# Substitutions in a minibinder against an HPr family phosphocarrier protein

The target was an HPr family phosphocarrier protein from Eubacteriales.

Target sequence: MIKTQVDLRNHNIIGRERAALIASTASRFQSTLTLERDGIVLNLKSMIGLLSQTIPKDGQIWVVADGVDEKDATEAVMKVLQL

Starting binder: SARKAYAREQGAKELALLKKNPDYLKALKKAIAIIVNFFKKLAKGLPGVKADEEDFKSWLKSVPKSEREERAENIADKFSDEEGAIIYAVIRNQ

Predicted starting complex, target first:
Amino acid sequence: MIKTQVDLRNHNIIGRERAALIASTASRFQSTLTLERDGIVLNLKSMIGLLSQTIPKDGQIWVVADGVDEKDATEAVMKVLQL
Amino acid sequence: SARKAYAREQGAKELALLKKNPDYLKALKKAIAIIVNFFKKLAKGLPGVKADEEDFKSWLKSVPKSEREERAENIADKFSDEEGAIIYAVIRNQ
């Protein structure tokens, strides 16, 4: 399991195209992939979940990857989360 | 803002129609299927992306009652006015 802090202050709105890109990227990996904040867990493979929330501009936000490909998964989703 | 206010207004009209339907459960199932199809179109050509009825129902169960209006507006604002109204109505109907 890898937990990586991410800064999304300039990338906090997830539109239709960005949600599809994030979910598609995350879905390439076998690892579970979540965005976590203060007990709130967002599945990065779920387009409906991504579309439903606005990511807050403050507080600590973490990408959590758990699986055989967790390192590659973390690197890939960190990149698309910051587009 | 104006877009979210419009989505709320149109969604409330759709919700009223759903609740007044004499075959409510059938109308609700149809509305859910329509919404799932909107999400499937977004996922077209993107293997592995979850966009099925079980994902929608599971997500819907996870939404606290106090957050349902905000969640409905957030999703509805990202679709056409017609699509968004149906999405808003189903989320708020639970």

All structures and binding effects described here were computed, not measured.

## Aspartate in place of Glu14

Taken alone, aspartate in place of Glu14 was predicted to make the binder hold the target far more tightly than the starting design did. Position 14 lay in the binder's first helix, and neither side chain made a steady contact with the target. The substitution kept the negative charge and removed a methylene group, but the contacts did not explain the gain. This variant became the parent, the design on which further substitutions were made.

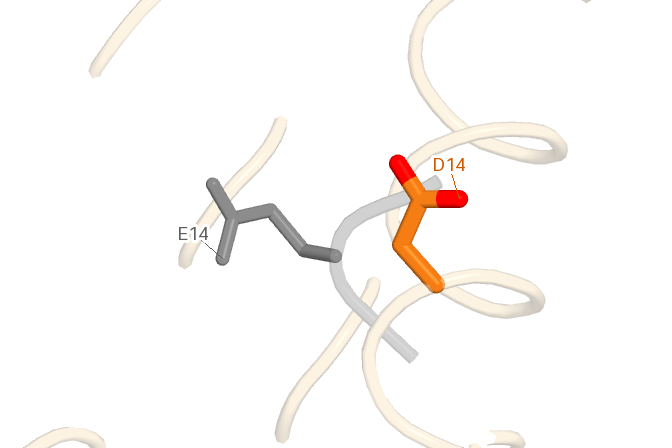
Aspartate in place of Glu14, with the old binder laid onto the new pose, the old side chain gray and the new one orange; target residues, blue in these close-ups, are too distant to appear here. In every panel, a dashed line is a polar contact in that particular model; the text follows the consensus of the predictions, so the two can differ.

## Glutamine in place of Ile35

Glutamine in place of Ile35 sharply lowered the predicted affinity. Neither residue, in the binder's second helix, touched the target steadily. Farther along that helix, however, Phe39 lost its packing against the target's Ile48 and Leu51, and Leu42 lost the target's Arg16. The isoleucine may have supported the helix from within the binder, a role poorly suited to a polar amide. The parent was retained.

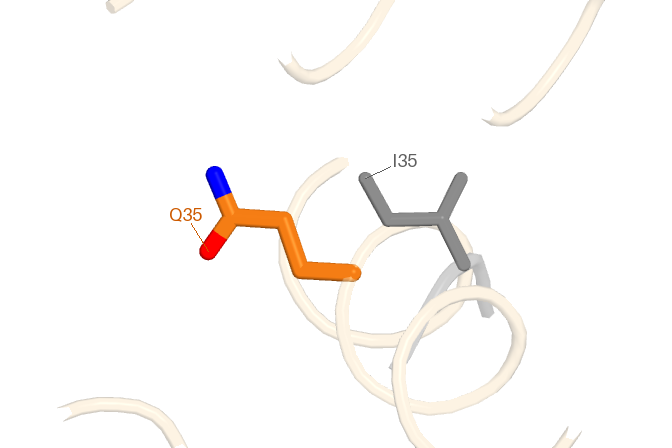
Glutamine in place of Ile35, with the old binder laid onto the new pose and no target residue near enough to draw.

## Glutamine in place of Arg71

Set against the parent, the variant with glutamine in place of Arg71 was far superior in predicted binding. The arginine, in the binder's fourth helix, had packed against the target's Ser52 while holding its positive charge near the target's Arg37. Glutamine kept the packing and added a hydrogen bond to Ser52, and the binder's Glu70 gained a hydrogen bond to the target's Thr54. Relief of charge repulsion probably contributed. This variant, carrying Asp14 and Gln71, became the parent.

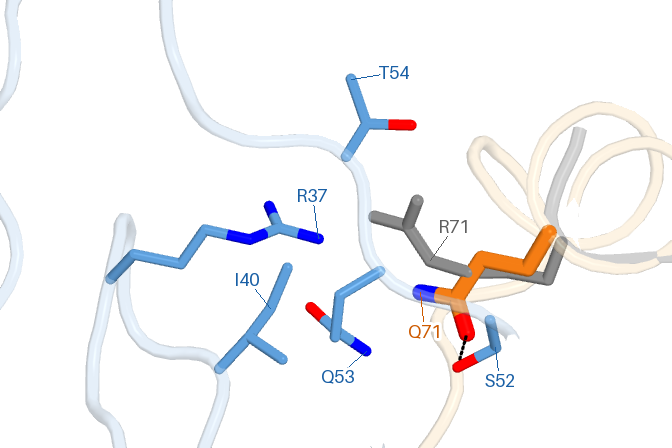
Glutamine in place of Arg71, shown with target residues Arg37, Ile40, Ser52, Gln53 and Thr54.

## Serine in place of Ile75

The computed effect of serine in place of Ile75 was strongly unfavorable for binding. In the parent, this isoleucine of the fourth helix rested against the target's Leu51 and Ser52. The variant could not be placed on the target with confidence, so its contacts were unknown. A small hydroxyl side chain would plausibly have left Leu51 without its hydrophobic partner. Isoleucine was kept.

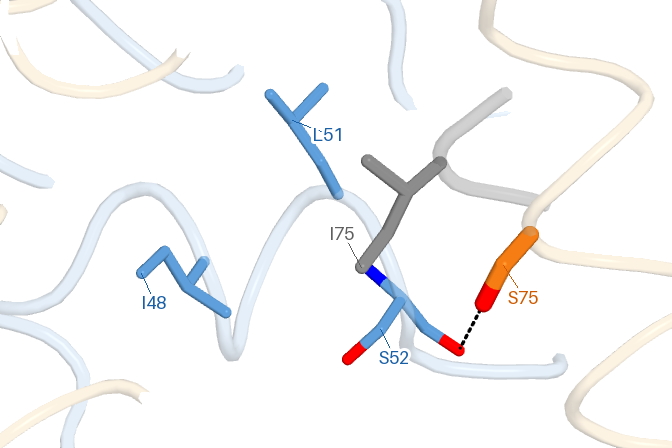
Serine in place of Ile75, shown with target residues Ile48, Leu51 and Ser52.

## Lysine in place of Ile75

With lysine in place of Ile75, the prediction for binding was, in short, much worse. Again no reliable arrangement of the complex emerged. Lysine has a long aliphatic stem, but it is flexible and ends in a charge that is costly to bury. Together with the serine result, this suggested that length could not substitute for a compact nonpolar surface beside the target's Leu51. The parent stood.

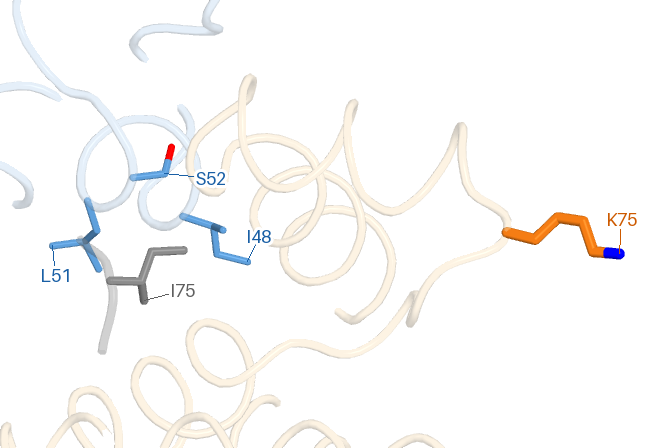
Lysine in place of Ile75, with the variant laid onto the earlier design's pose beside target residues Ile48, Leu51 and Ser52.

## Tyrosine in place of Phe39

On its own, tyrosine in place of Phe39 was expected to leave the binder much more loosely bound than the parent. The phenylalanine, in the second helix, had packed against the target's Ile48, whereas tyrosine lay against Met47. The binder's Ile35 took up contact with Ile48, but its Leu46 left the target's Ala20 and its Lys78 lost a hydrogen bond to the target's Ile14 backbone. The added hydroxyl, which needs room and a polar partner, apparently did not suit this hydrophobic patch. Phenylalanine was retained.

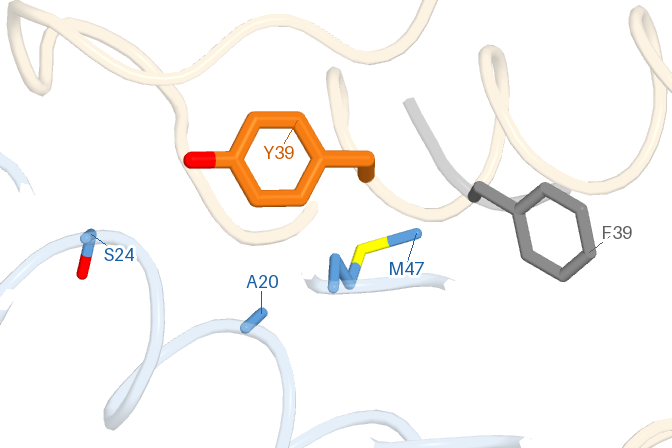
Tyrosine in place of Phe39, with the old binder laid onto the new pose and target residues Ala20, Ser24 and Met47.

## Serine in place of Trp59

Serine in place of Trp59 greatly reduced the modelled affinity. From the binder's third helix, tryptophan had covered the target's Ile48 and Ser52 and hydrogen-bonded to the latter. Serine still touched Ile48 and found a hydrogen bond to the target's Ser46, but it no longer reached Ser52, and the binder's Gln71 also lost its bond to that residue. The new polar contact seemed a poor exchange for an indole ring that supplied both a broad surface and a hydrogen-bond donor. Tryptophan stayed.

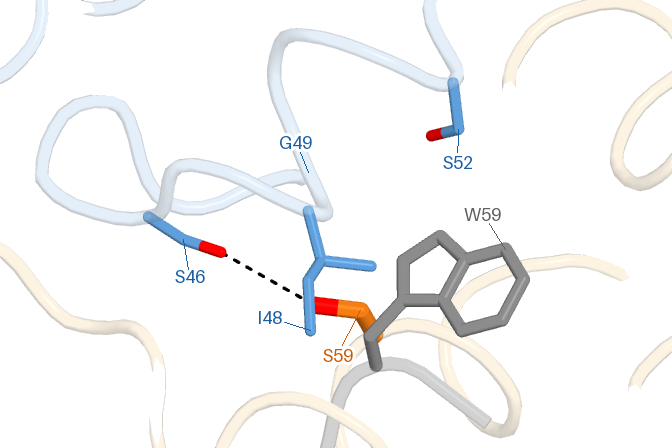
Serine in place of Trp59, shown with target residues Ser46, Ile48, Gly49 and Ser52.

## Leucine in place of Ala43

Compared with the parent, the variant with leucine in place of Ala43 was far inferior in predicted binding. The alanine, in the second helix, had only grazed the target's Met47. Leucine reached the target's Ala20, but the binder's Leu46 lost that same partner and its Leu42 lost Met47. Although other contacts formed along the helix, the extra bulk appeared to displace established packing. The substitution was not carried forward.

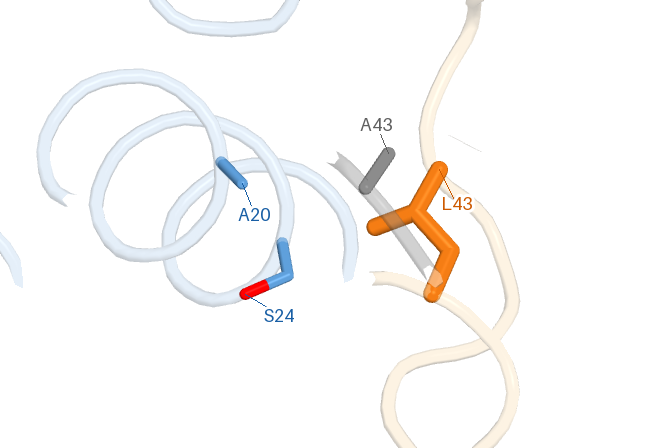
Leucine in place of Ala43, with the old binder laid onto the new pose and target residues Ala20 and Ser24.

## Alanine in place of Val49

Alanine in place of Val49 had a strongly unfavorable effect on predicted binding. The valine sat in the loop between the binder's second and third helices. Its side chain nestled against the target's Ala23, Ser24 and Met47, and its backbone hydrogen-bonded to the target's Ser27. Alanine touched the same nonpolar site but lost the backbone bond, suggesting that a methyl group was too small to fill the space and seat the loop. Valine was kept.

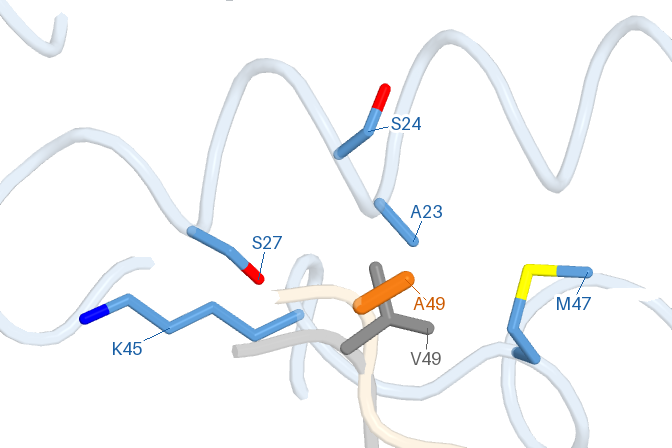
Alanine in place of Val49, shown with target residues Ala23, Ser24, Ser27, Lys45 and Met47.

## Glutamate in place of Val49

The computed verdict on glutamate in place of Val49 was simple: much worse. Glutamate made no steady contact with the target, and the binder shifted its position. Its loop lost the backbone hydrogen bonds from Gly48 to the target's Ser27 and from Lys50 to the target's Lys45. A carboxylate was probably too costly to strip of water in the site that valine had occupied. The parent was unchanged.

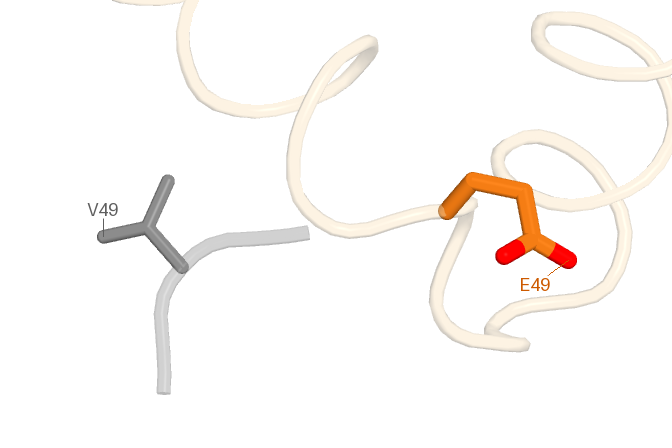
Glutamate in place of Val49, with the old binder laid onto the new pose and no target residue within drawing range.

## Tyrosine in place of Val49

By itself, tyrosine in place of Val49 was predicted to give far weaker binding than the parent's. The ring kept contact with the target's Ala23, Ser24 and Met47, and the residue gained a hydrogen bond to the Met47 backbone. Yet the binder's loop lost its backbone bonds to the target's Ser27, and its Lys50 no longer paired with the backbone of Lys45 or Met47. The large ring may have pushed the loop out of register. Valine, which remained, seemed to match the site in both size and polarity.

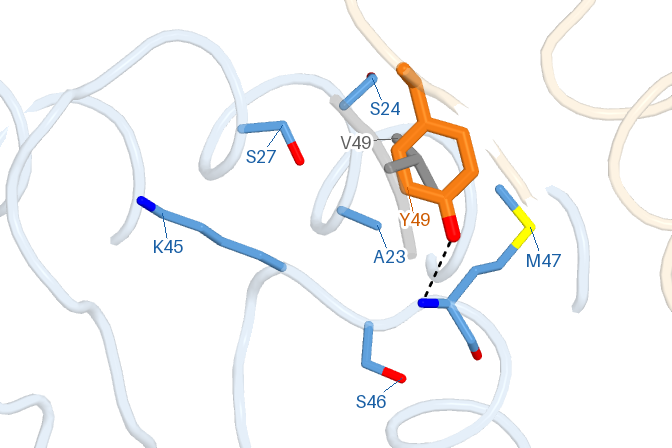
Tyrosine in place of Val49, shown with target residues Ala23, Ser24, Ser27, Lys45, Ser46 and Met47.

## Isoleucine in place of Phe56

Isoleucine in place of Phe56 lowered the predicted affinity, clearly though not drastically. Both side chains packed from the third helix against the target's Ile48, and the variant even gained contacts elsewhere, including one between the binder's Ile75 and Ile48. The contacts therefore did not explain the loss, although a flat ring may have filled the space better than a branched chain. Phenylalanine was retained.

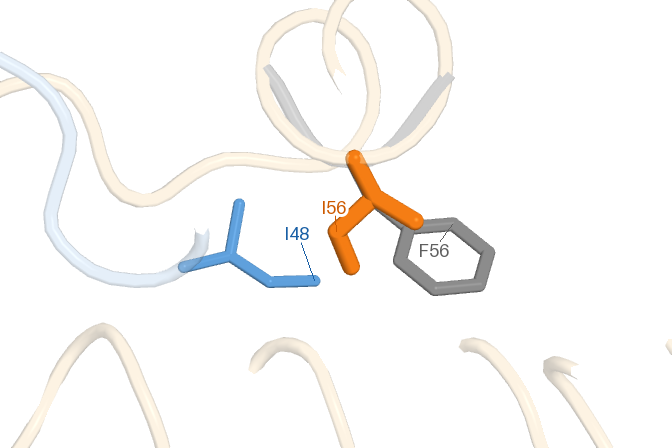
Isoleucine in place of Phe56, shown with target residue Ile48.

## Threonine in place of Leu42

Beside the parent, the variant with threonine in place of Leu42 was computed to be a far inferior binder. Leucine, in the second helix, had spanned the target's Arg16 and Met47, whereas threonine touched only Arg16. More distant contacts also lapsed, including the backbone bond from the binder's Val49 to the target's Ser27. The shorter, more polar side chain probably lacked the hydrophobic reach needed to cover Met47. Leucine stayed.

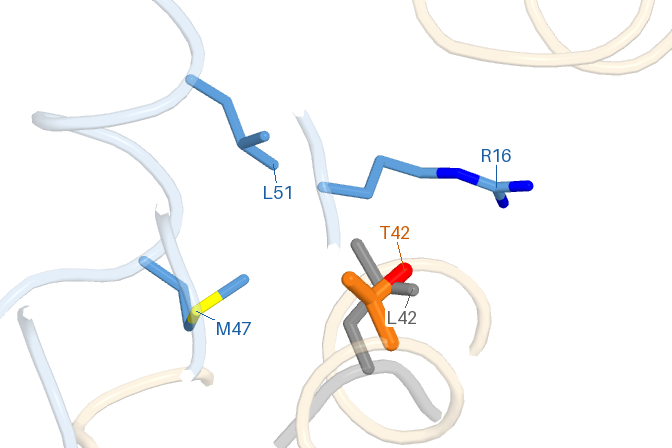
Threonine in place of Leu42, shown with target residues Arg16, Met47 and Leu51.

## Lysine in place of Ala43

The modelled effect of lysine in place of Ala43 was highly unfavorable for binding. Alanine's light touch on the target's Met47 gave way to no steady contact at all. The binder's Leu42 came away from the target's Arg16 and Met47, and its Leu46 from Ala20. Because leucine had caused a similar rearrangement, size was a likelier common cause than charge. Alanine was kept.

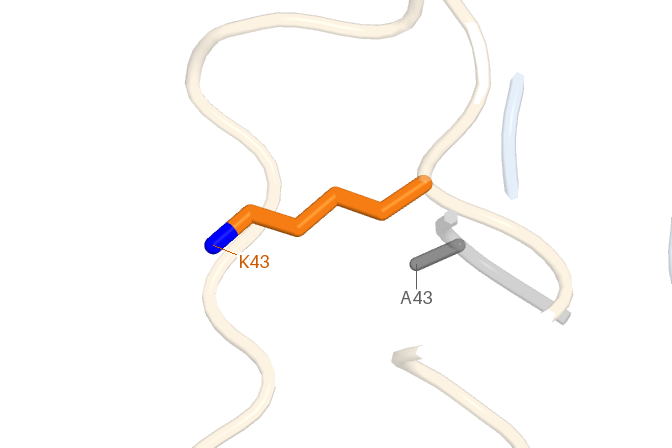
Lysine in place of Ala43, with the old binder laid onto the new pose and no target residue close enough to show.

## Histidine in place of Gln71

Histidine in place of Gln71 could be summed up as much worse for predicted binding. It preserved glutamine's packing and hydrogen bond with the target's Ser52 and added a bond to that residue's backbone. These contacts did not account for the decline, and they showed that extra hydrogen bonds were no guarantee of a better prediction. Glutamine remained in the parent.

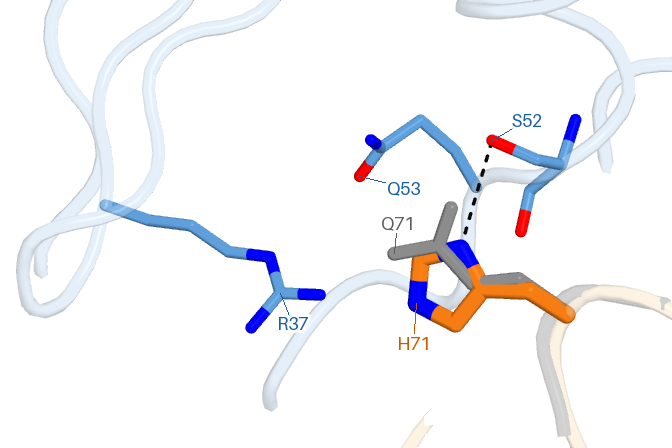
Histidine in place of Gln71, shown with target residues Arg37, Ser52 and Gln53.

## Tyrosine in place of Ile75

As a lone change, tyrosine in place of Ile75 was expected to bind the target far less tightly than the parent. As with serine and lysine, the modelling did not settle on a trustworthy complex. The ring may have been too large for the space against the target's Leu51 and Ser52. All these replacements also introduced a polar group, so the roles of shape and polarity could not be separated. Isoleucine was retained.

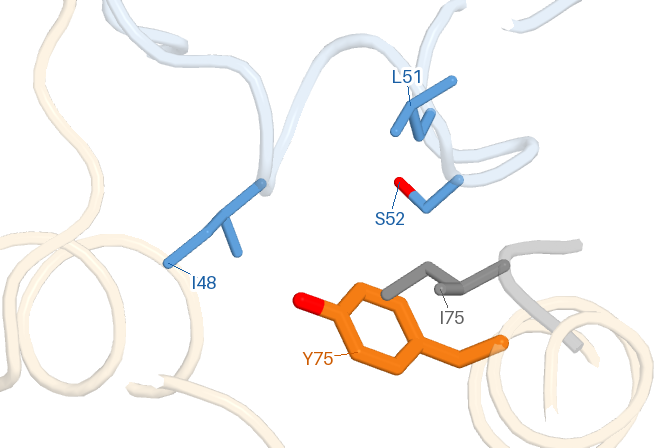
Tyrosine in place of Ile75, shown with target residues Ile48, Leu51 and Ser52.

## Phenylalanine in place of Gln71

Phenylalanine in place of Gln71 left the predicted affinity essentially unchanged. The ring gave up the hydrogen bond to the target's Ser52, kept the packing there and reached the target's Ile40. The binder's Ser62 gained a bond to the target's Val41 backbone, while its Glu67 lost a salt bridge with Arg37 and its Glu70 and Asn74 lost hydrogen bonds to Thr54. New contacts appeared to balance the lost polar ones, and the parent was kept.

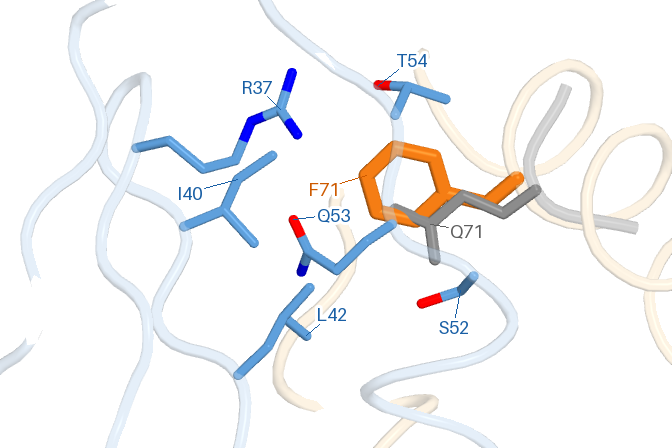
Phenylalanine in place of Gln71, shown with target residues Arg37, Ile40, Leu42, Ser52, Gln53 and Thr54.

## The final design and the target's preferences

The best design carried aspartate in place of Glu14 and glutamine in place of Arg71. It was predicted to bind far better than the starting design, and its interface was modelled with confidence.

Final binder: SARKAYAREQGAKDLALLKKNPDYLKALKKAIAIIVNFFKKLAKGLPGVKADEEDFKSWLKSVPKSEREEQAENIADKFSDEEGAIIYAVIRNQ

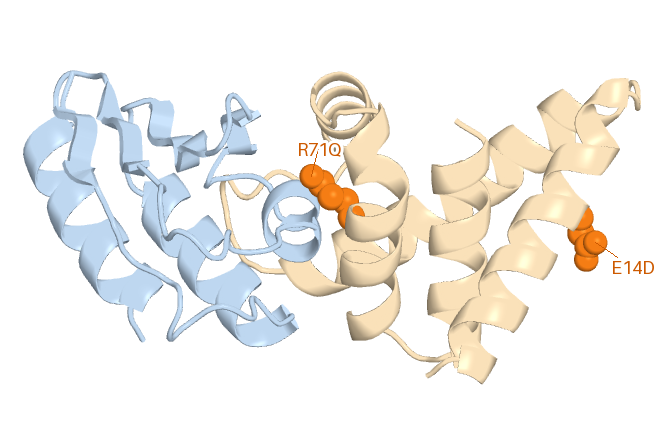
The whole final complex, with the target pale blue, the binder pale orange and the substituted side chains Asp14 and Gln71 as orange spheres.

The predictions favored closely fitted hydrophobic cover for the target's Met47, Ile48 and Leu51. On the binder, this meant leucine at 42, phenylalanine at 39 and 56, compact nonpolar isoleucine at 75, and tryptophan at 59, which also hydrogen-bonded to the target's Ser52. Valine at 49 suited the site formed by the target's Ala23, Ser24 and Met47, with the surrounding loop backbone bonded to Ser27, Lys45 and Met47. Position 43 was best left small.

At the polar edge, the predictions favored glutamine or phenylalanine at binder position 71, but neither histidine nor an arginine close to the target's Arg37. Away from the target, they preferred aspartate at 14 and isoleucine at 35. The changes to avoid were added polarity or charge in the hydrophobic patch, smaller side chains at its anchors, and extra bulk at 43 or 49, even when the substitution brought a new contact.